Client: How does a nanobody grip a site that mixes greasy side chains with positive charges?

Consultant: That is the problem on this Tox-SHH domain-containing protein from Paenibacillus popilliae. Its largely helical site sets a tryptophan and small hydrophobic residues among lysines and arginines, whose charges are costly to bury without partners.

Client: Here is the target: MDFTYRRLDEKENKQGNVKGGSFKEVNASKGQNEVGHHIAQNAYNKRNGISRNDGPAVLMSKYDHSMTRTFAGKGKASMRADDALRLNGRQRMAKDVWDVRKHFGRNYNEGLRQAVRYGQQVYKKIK

And the starting nanobody: QVQLVESGGGLVQAGGSLRLSCAASGFTFRMASIAWYRQAPGKEREWVAAIFTDDGTTRYADSVKGRFTISRDNAKNTVYLQMNSLKPEDTAVYYCNVETMGVDLFTDEYWGQGTQVTVSA

Predicted structure:
Amino acid sequence: MDFTYRRLDEKENKQGNVKGGSFKEVNASKGQNEVGHHIAQNAYNKRNGISRNDGPAVLMSKYDHSMTRTFAGKGKASMRADDALRLNGRQRMAKDVWDVRKHFGRNYNEGLRQAVRYGQQVYKKIK
Amino acid sequence: QVQLVESGGGLVQAGGSLRLSCAASGFTFRMASIAWYRQAPGKEREWVAAIFTDDGTTRYADSVKGRFTISRDNAKNTVYLQMNSLKPEDTAVYYCNVETMGVDLFTDEYWGQGTQVTVSA
């Protein structure tokens, strides 16, 4: 269910079928006011040999992306918190999925589903 | 299996108060959102309020902010909607909705039967 009264403008989404997956695929599909949002965050992925382009991501509006637990300066704090809990890649992905759902309800469910399917294979390798 | 039972609806005069309850069973309250929706005759179902079980974060629709309060009783697995300063436009069937994250990280969704709230002038 939608926790806000506003939805993404579907008319501006050029790639309706590619809403989650690798950052490369998501970034290639984004519209003007959209970005790829990594789940788990890029800093974790890079530390584990996963490039920015190969990291799991969901297509998200720039505004919504700015509200997430991993955006900009909040990323370092969330990274340290997850490190303190000794979370693996799948567990970090789960927290970032839940973060998106807590902020935006079901708005990103399709993209999250796609990103999770991809990410489960990516994080299986570094487990 | 997940079951949701709403109660607390009824007839109340404008300016009055009601408290709705949603008793949940069949799942843990760890990673779930419990929300209230309402549907007036001839209108689309609209979101009213939500509470997140992992940290207690609450969210409200603008139309009810300051008048409605969502809360949770951990011991009873029950979520409440305290509705104050009720207006005739609050008249609707109120539904409890639970959204949980499954083992595959996808959302499972459950609805209650609804409870009627009628606010008279």
């Amino acid at each position: 269910m939608d926790f806000t009264y506003r939805r993404l403008d579907e008319k501006e989404n050029k790639q309706g079928n590619v809403k989650g997956g690798s950052f490369k695929e998501v970034n290639a599909s984004k519209g003007q006011n959209e970005v790829g949002h990594h789940i788990a965050q890029n800093a974790y992925n890079k530390r584990n040999g996963i490039s920015r382009n190969d990291g799991p991501a969901v297509l998200m509006s720039k505004y919504d992306h700015s509200m997430t637990r991993t955006f900009a300066g909040k990323g370092k704090a969330s990274m340290r918190a997850d490190d303190a809990l000794r979370l693996n890649g799948r567990q970090r992905m789960a927290k970032d999925v839940w973060d998106v759902r807590k902020h935006f309800g079901r708005n990103y469910n399709e993209g999250l589903r796609q990103a999770v399917r991809y990410g489960q294979q990516v994080y299986k390798k570094i487990k | 299996q997940v079951q949701l039972v709403e109660s607390g609806g009824g007839l109340v005069q404008a300016g009055g108060s009601l408290r709705l309850s949603c008793a949940a069973s069949g799942f843990t309250f760890r990673m779930a959102s419990i929300a209230w929706y309402r549907q007036a005759p001839g209108k689309e179902r609209e979101w009213v309020a939500a509470i997140f079980t992992d940290d207690g974060t609450t969210r409200y629709a603008d139309s009810v902010k300051g008048r409605f309060t969502i809360s949770r009783d951990n011991a009873k697995n029950t979520v409440y909607l305290q509705m104050n300063s009720l207006k005739p436009e609050d008249t609707a069937v109120y539904y409890c909705n639970v959204e949980t994250m499954g083992v595959d990280l996808f959302t499972d969704e459950y609805w209650g039967q609804g409870t009627q709230v009628t606010v008279s002038a």

Consultant: All structures and binding effects here are computed, not measured, and may be mistaken.

Client: What happens with the binder edits Ala50Gly, Asn97Gly, Leu105Tyr and Phe106Tyr?

Consultant: Predicted affinity is lower than for the start. Originally, CDR2's Ala50 rests on target Phe3. In CDR3, Leu105 sits against target Ala94 and Val116, Phe106 lies along target Arg113 and Arg117, and Asn97 has no steady partner. The variant has no reliable pose; perhaps the glycines loosen the binder.

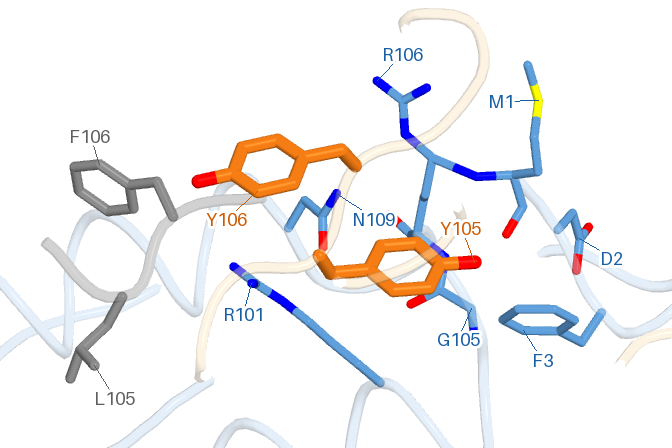
Leu105Tyr and Phe106Tyr overlaid on the earlier pose near target Phe3, Arg101 and Arg106, with old side chains gray, new ones orange and target residues blue. Throughout, dashed lines are the polar contacts of just the one model drawn; the text counts only contacts that most of the models share.

Client: What about Ala32Gly, Asp55Phe and Arg59Glu?

Consultant: That variant falls far behind the start in the prediction. Binder Ala32 and Arg59 only graze the target, but CDR2's Asp55 forms a salt bridge with target Lys102. Phenylalanine cannot replace that charge, a plausible cost, though the new contacts are uncertain.

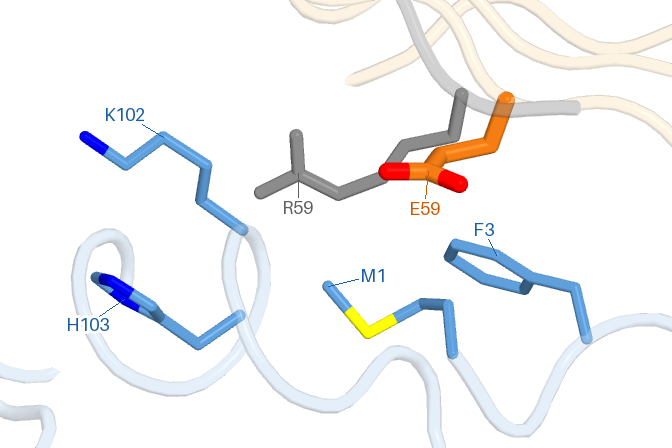
Arg59Glu with target Met1, Phe3, Lys102 and His103.

Client: And Ala32Met, Asp104Tyr, Leu105Trp and Phe106Tyr?

Consultant: Predicted affinity is essentially unchanged, so the start remains the best design so far. Binder positions 32 and 104 stay peripheral. Trp105 covers target Val97, Arg113 and Val116, while Tyr106 disengages and packing on target Met1 and Phe3 is reduced. Gains and losses may cancel.

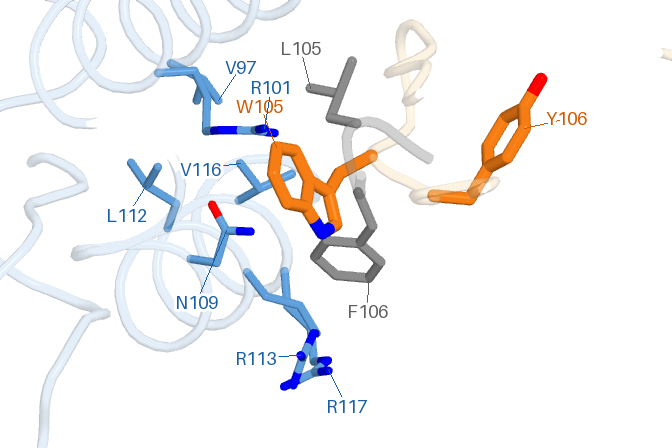
Leu105Trp and Phe106Tyr with target Val97, Arg113, Val116 and Arg117.

Client: How do Asp55Arg, Leu105Phe, Thr107Leu and Glu109Leu fare?

Consultant: The modelled interaction gets much weaker. The binder gives up the acids that pair with target Lys102 and Arg106, Asp55 and Glu109 respectively. Arginine might also repel that lysine, but there is no dependable pose to check.

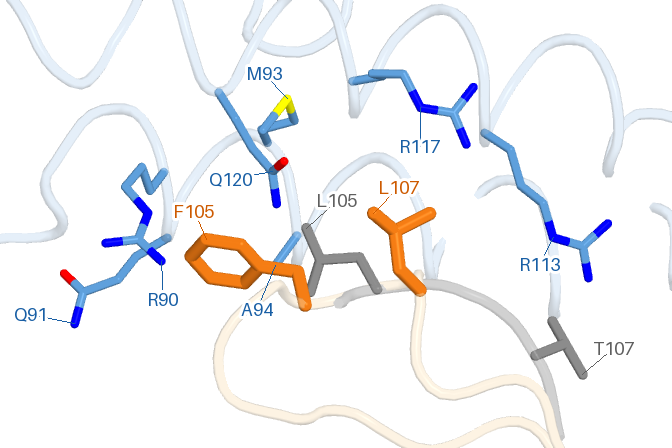
Leu105Phe and Thr107Leu with target Ala94, Arg113 and Arg117.

Client: What of Asp55Glu, Asn97Asp, Asp104Ile and Phe106Pro?

Consultant: This variant underperforms badly in silico and cannot be placed with confidence. Glutamate keeps the charge that meets target Lys102 but lengthens the reach. Proline removes the ring lying on the target's arginines and constrains CDR3. Either could matter.

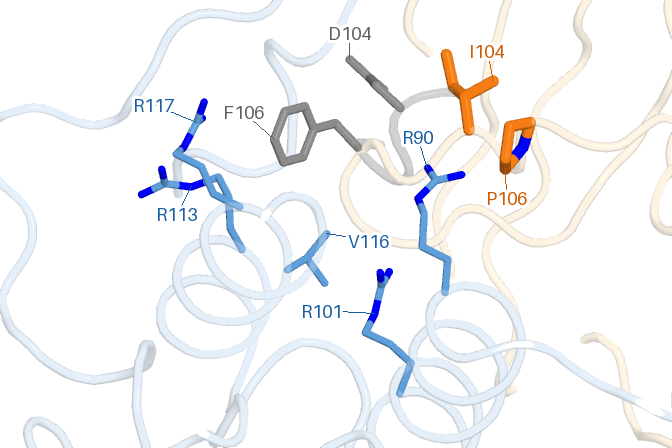
Asp104Ile and Phe106Pro with target Arg113, Val116 and Arg117.

Client: Suppose the edits are Ala32Ile, Phe52Trp and Glu99Leu.

Consultant: Predicted affinity drops. CDR2's Phe52 nestles among target Phe3, Trp98 and Lys102, while binder Ala32 and Glu99 brush that same tryptophan. Extra bulk may crowd this spot, although the new arrangement is unresolved.

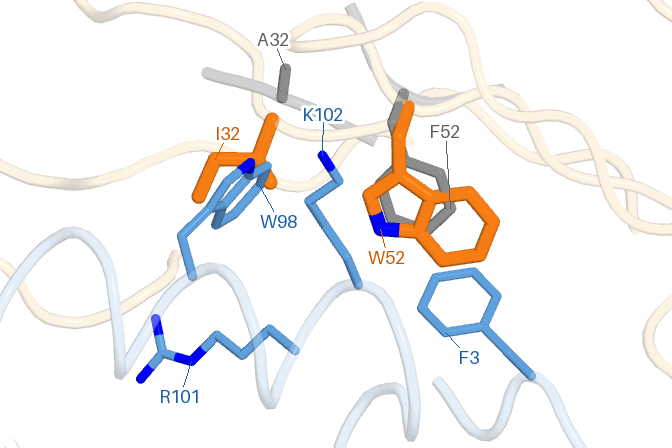
Phe52Trp and Ala32Ile overlaid on the earlier pose, with target Phe3, Trp98 and Lys102.

Client: And Phe52Ser, Asn97Asp, Asp104Ser and Phe106Met?

Consultant: They come out behind in the prediction, without a trustworthy pose. The binder loses two packing rings, and little serine probably cannot cover target Trp98 as phenylalanine does.

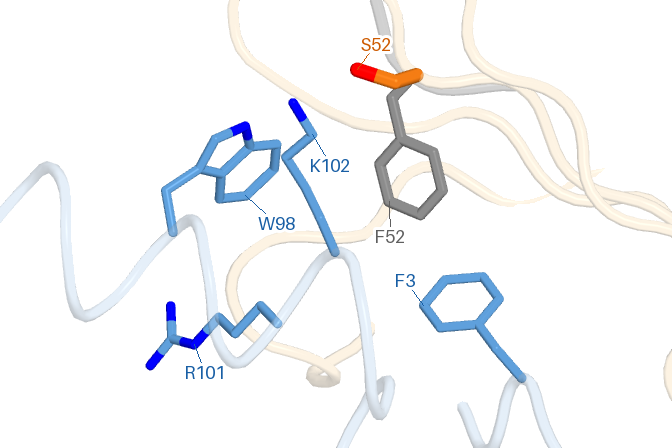
Phe52Ser overlaid on the earlier pose, with target Phe3, Trp98 and Lys102.

Client: What do Phe52Tyr, Asp55Asn and Phe106Leu do?

Consultant: The modelled interaction weakens. Tyrosine adds a hydroxyl to a packed ring, asparagine neutralizes a partner of target Lys102, and leucine offers the target's arginines no aromatic face. With the pose uncertain, none can be singled out.

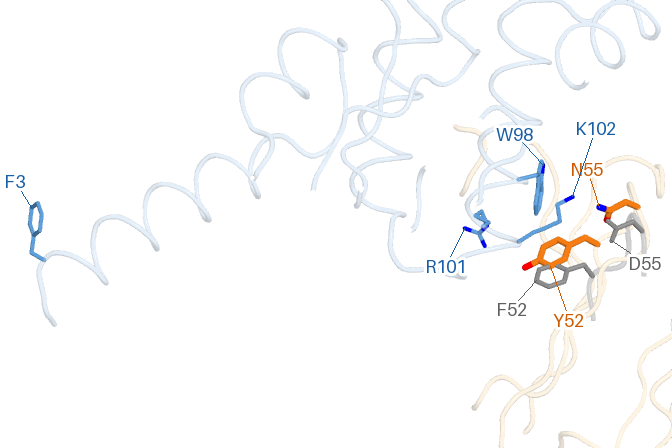
Phe52Tyr and Asp55Asn with target Phe3, Trp98 and Lys102.

Client: How about Met31Phe, Ala32Ser, Phe52Ser and Glu109Asp?

Consultant: The variant underperforms the start in silico. CDR1's Met31 originally leans on target Trp98, but its replacement cannot be located reliably. The binder's Phe52 ring is gone again, and the shorter Asp109 may struggle to reach target Arg106.

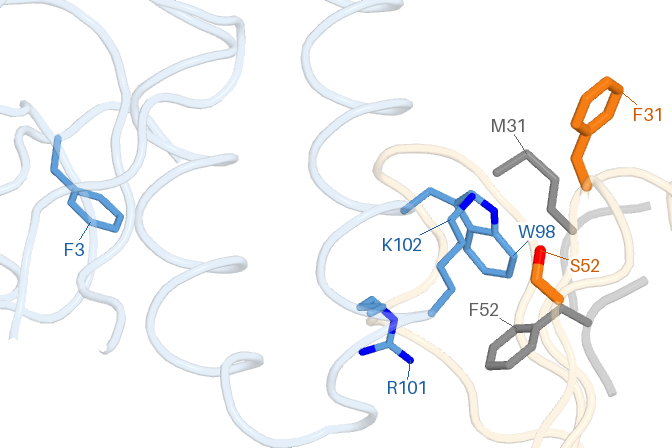
Phe52Ser and Met31Phe with target Trp98, Arg101 and Lys102.

Client: And Asp54Ile, Asp55Leu and Leu105Phe?

Consultant: Predicted affinity is far lower. Both CDR2 aspartates pair with target Lys102, and Asp54 also hydrogen-bonds to target Trp98. Hydrocarbon side chains can do neither, which may explain why no convincing pose emerges.

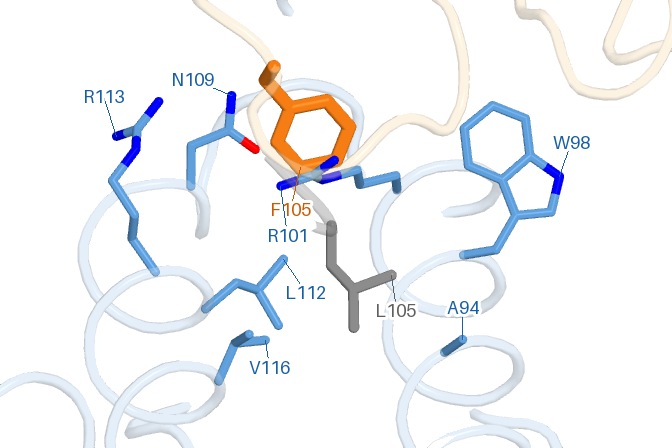
Leu105Phe overlaid on the earlier pose, with target Ala94, Arg101 and Val116.

Client: What happens with Met31Phe, Ala32Ser, Ser33Arg and Thr107Leu?

Consultant: This variant comes out far ahead in the prediction and becomes the best design so far, with all its edits carried forward. Phe31 spans target Ala94, Lys95 and Trp98, where methionine packs only against the tryptophan. Ser32 and Arg33 just skim that ring. In CDR3, threonine's glancing contact gives way to Leu107 packing against target Leu8 and Arg101, with backbone hydrogen bonds to target Leu8 and Asp9.

The binder shifts, giving up packing on target Met1 and Phe3 while its Asp104 pairs with target Arg7. Broader packing may drive the gain, but every edit here except Ser33Arg also appears in a losing variant, so context seems to matter.

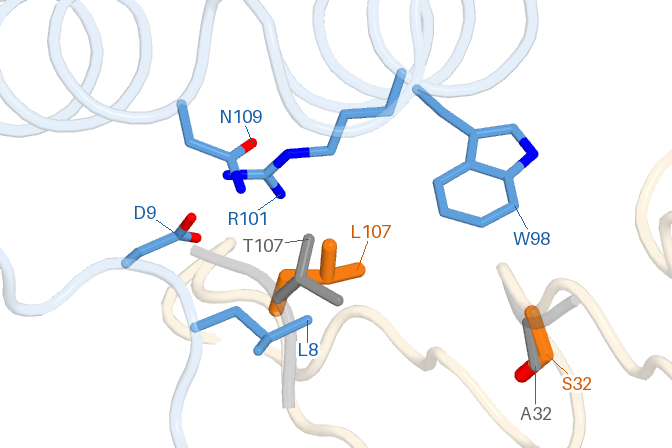
Thr107Leu and Ala32Ser with target Leu8, Asp9, Trp98 and Arg101, the old binder overlaid on the new pose.

Client: From there, what about Phe31Trp, Asp104Tyr, Asp108Ser and Tyr110Arg?

Consultant: The modelled interaction becomes far weaker. Trp31 only skims the patch that phenylalanine covers. CDR3 loses the salt bridges from Asp104 and Asp108 to target Arg7, and Tyr110's packing on target Tyr5. The shifted pose also puts binder Arg33 near target Arg101 and Arg106, where repulsion is likely.

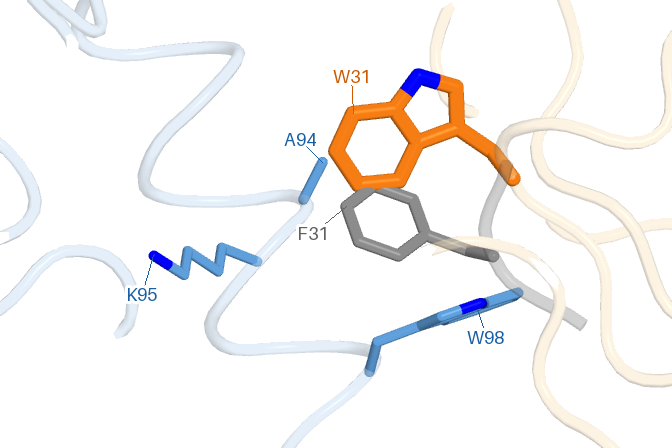
Phe31Trp with target Ala94, Lys95 and Trp98.

Client: And Phe52Asn, Val103Pro and Asp108Ala?

Consultant: They greatly underperform the best design so far in silico. Asn52 still meets target Lys102 but no longer packs against Trp98. Ala108 loses aspartate's hydrogen bond to target Tyr5 and salt bridge to target Arg7. New hydrogen bonds, including a backbone one between Pro103 and target Arg90, apparently cannot compensate.

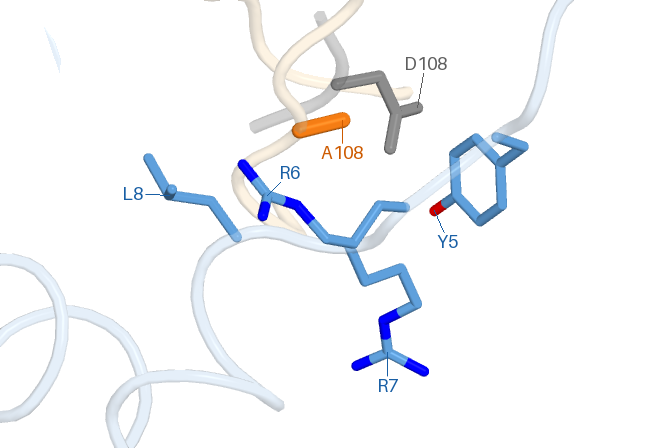
Asp108Ala with target Tyr5, Arg6, Arg7 and Leu8.

Client: How do Phe31Tyr, Phe106Ala and Leu107Asp fare?

Consultant: Predicted affinity is higher, and these edits are kept. Asp107 gives up leucine's contacts with target Leu8 and Asp9 but stays against target Arg101, adding a salt bridge to target Arg106 and a hydrogen bond to target Asn109. An acid plausibly suits that basic patch. Tyr31 holds target Lys95 and Trp98, while Ala106 sheds the ring's packing on target Arg7, Asp9, Arg113 and Arg117. The pose moves, and binder Glu99 and Asp104 lose salt bridges, so the contacts only partly explain the gain.

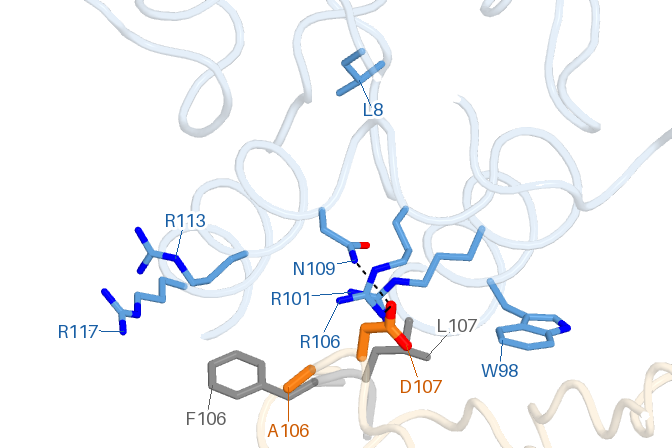
Leu107Asp and Phe106Ala with target Arg101, Arg106, Asn109 and Arg113.

Client: What about Tyr31Asp, Arg33Asn and Arg59His?

Consultant: That variant lands far behind in the prediction, with no credible pose. Beforehand, binder Arg33 rests on target Phe3, and binder Arg59 has no steady partner. Losing that packing, or Tyr31's cover over target Trp98, may be responsible.

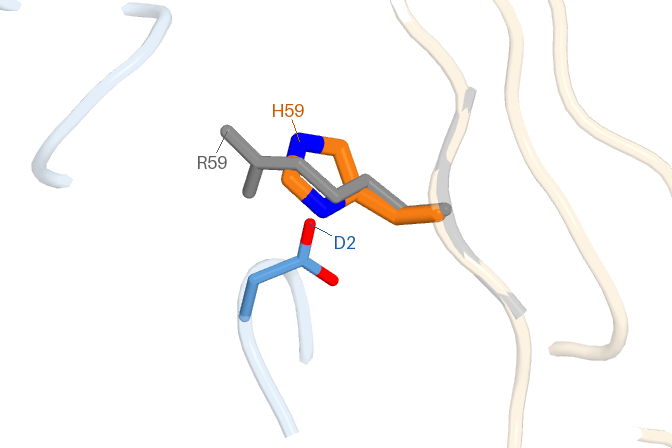
Arg59His overlaid on the earlier pose, with target Asp2.

Client: Which design is best overall?

Consultant: The one carrying Met31Tyr, Ala32Ser, Ser33Arg, Phe106Ala and Thr107Asp. It far outperforms the start in silico, with moderate confidence in its predicted interface. Its sequence is: QVQLVESGGGLVQAGGSLRLSCAASGFTFRYSRIAWYRQAPGKEREWVAAIFTDDGTTRYADSVKGRFTISRDNAKNTVYLQMNSLKPEDTAVYYCNVETMGVDLADDEYWGQGTQVTVSA

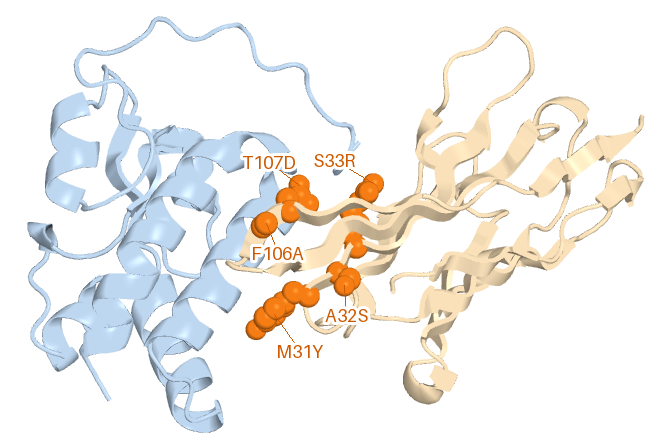
The whole final complex, with the target pale blue, the binder pale orange and side chains that differ from the start as orange spheres.

Client: So what does this target want from a binder?

Consultant: The predictions favor hydrophobic cover around target Trp98, bordered by acids. The cover comes from phenylalanine or tyrosine at binder position 31, along with Phe52 and Met101, while binder Leu105 lies against target Ala94, Val97 and Val116. Binder Asp54 and Asp55 pair with target Lys102, and binder Asp107 and Glu109 with target Arg106. A ring at binder position 106 appears dispensable in the final pose.

They disfavor stripping those acids, replacing binder Phe52, putting tryptophan or aspartate at position 31, or bringing positive charge near the target's arginines. Because the edits always come in groups, each of these preferences remains an inference.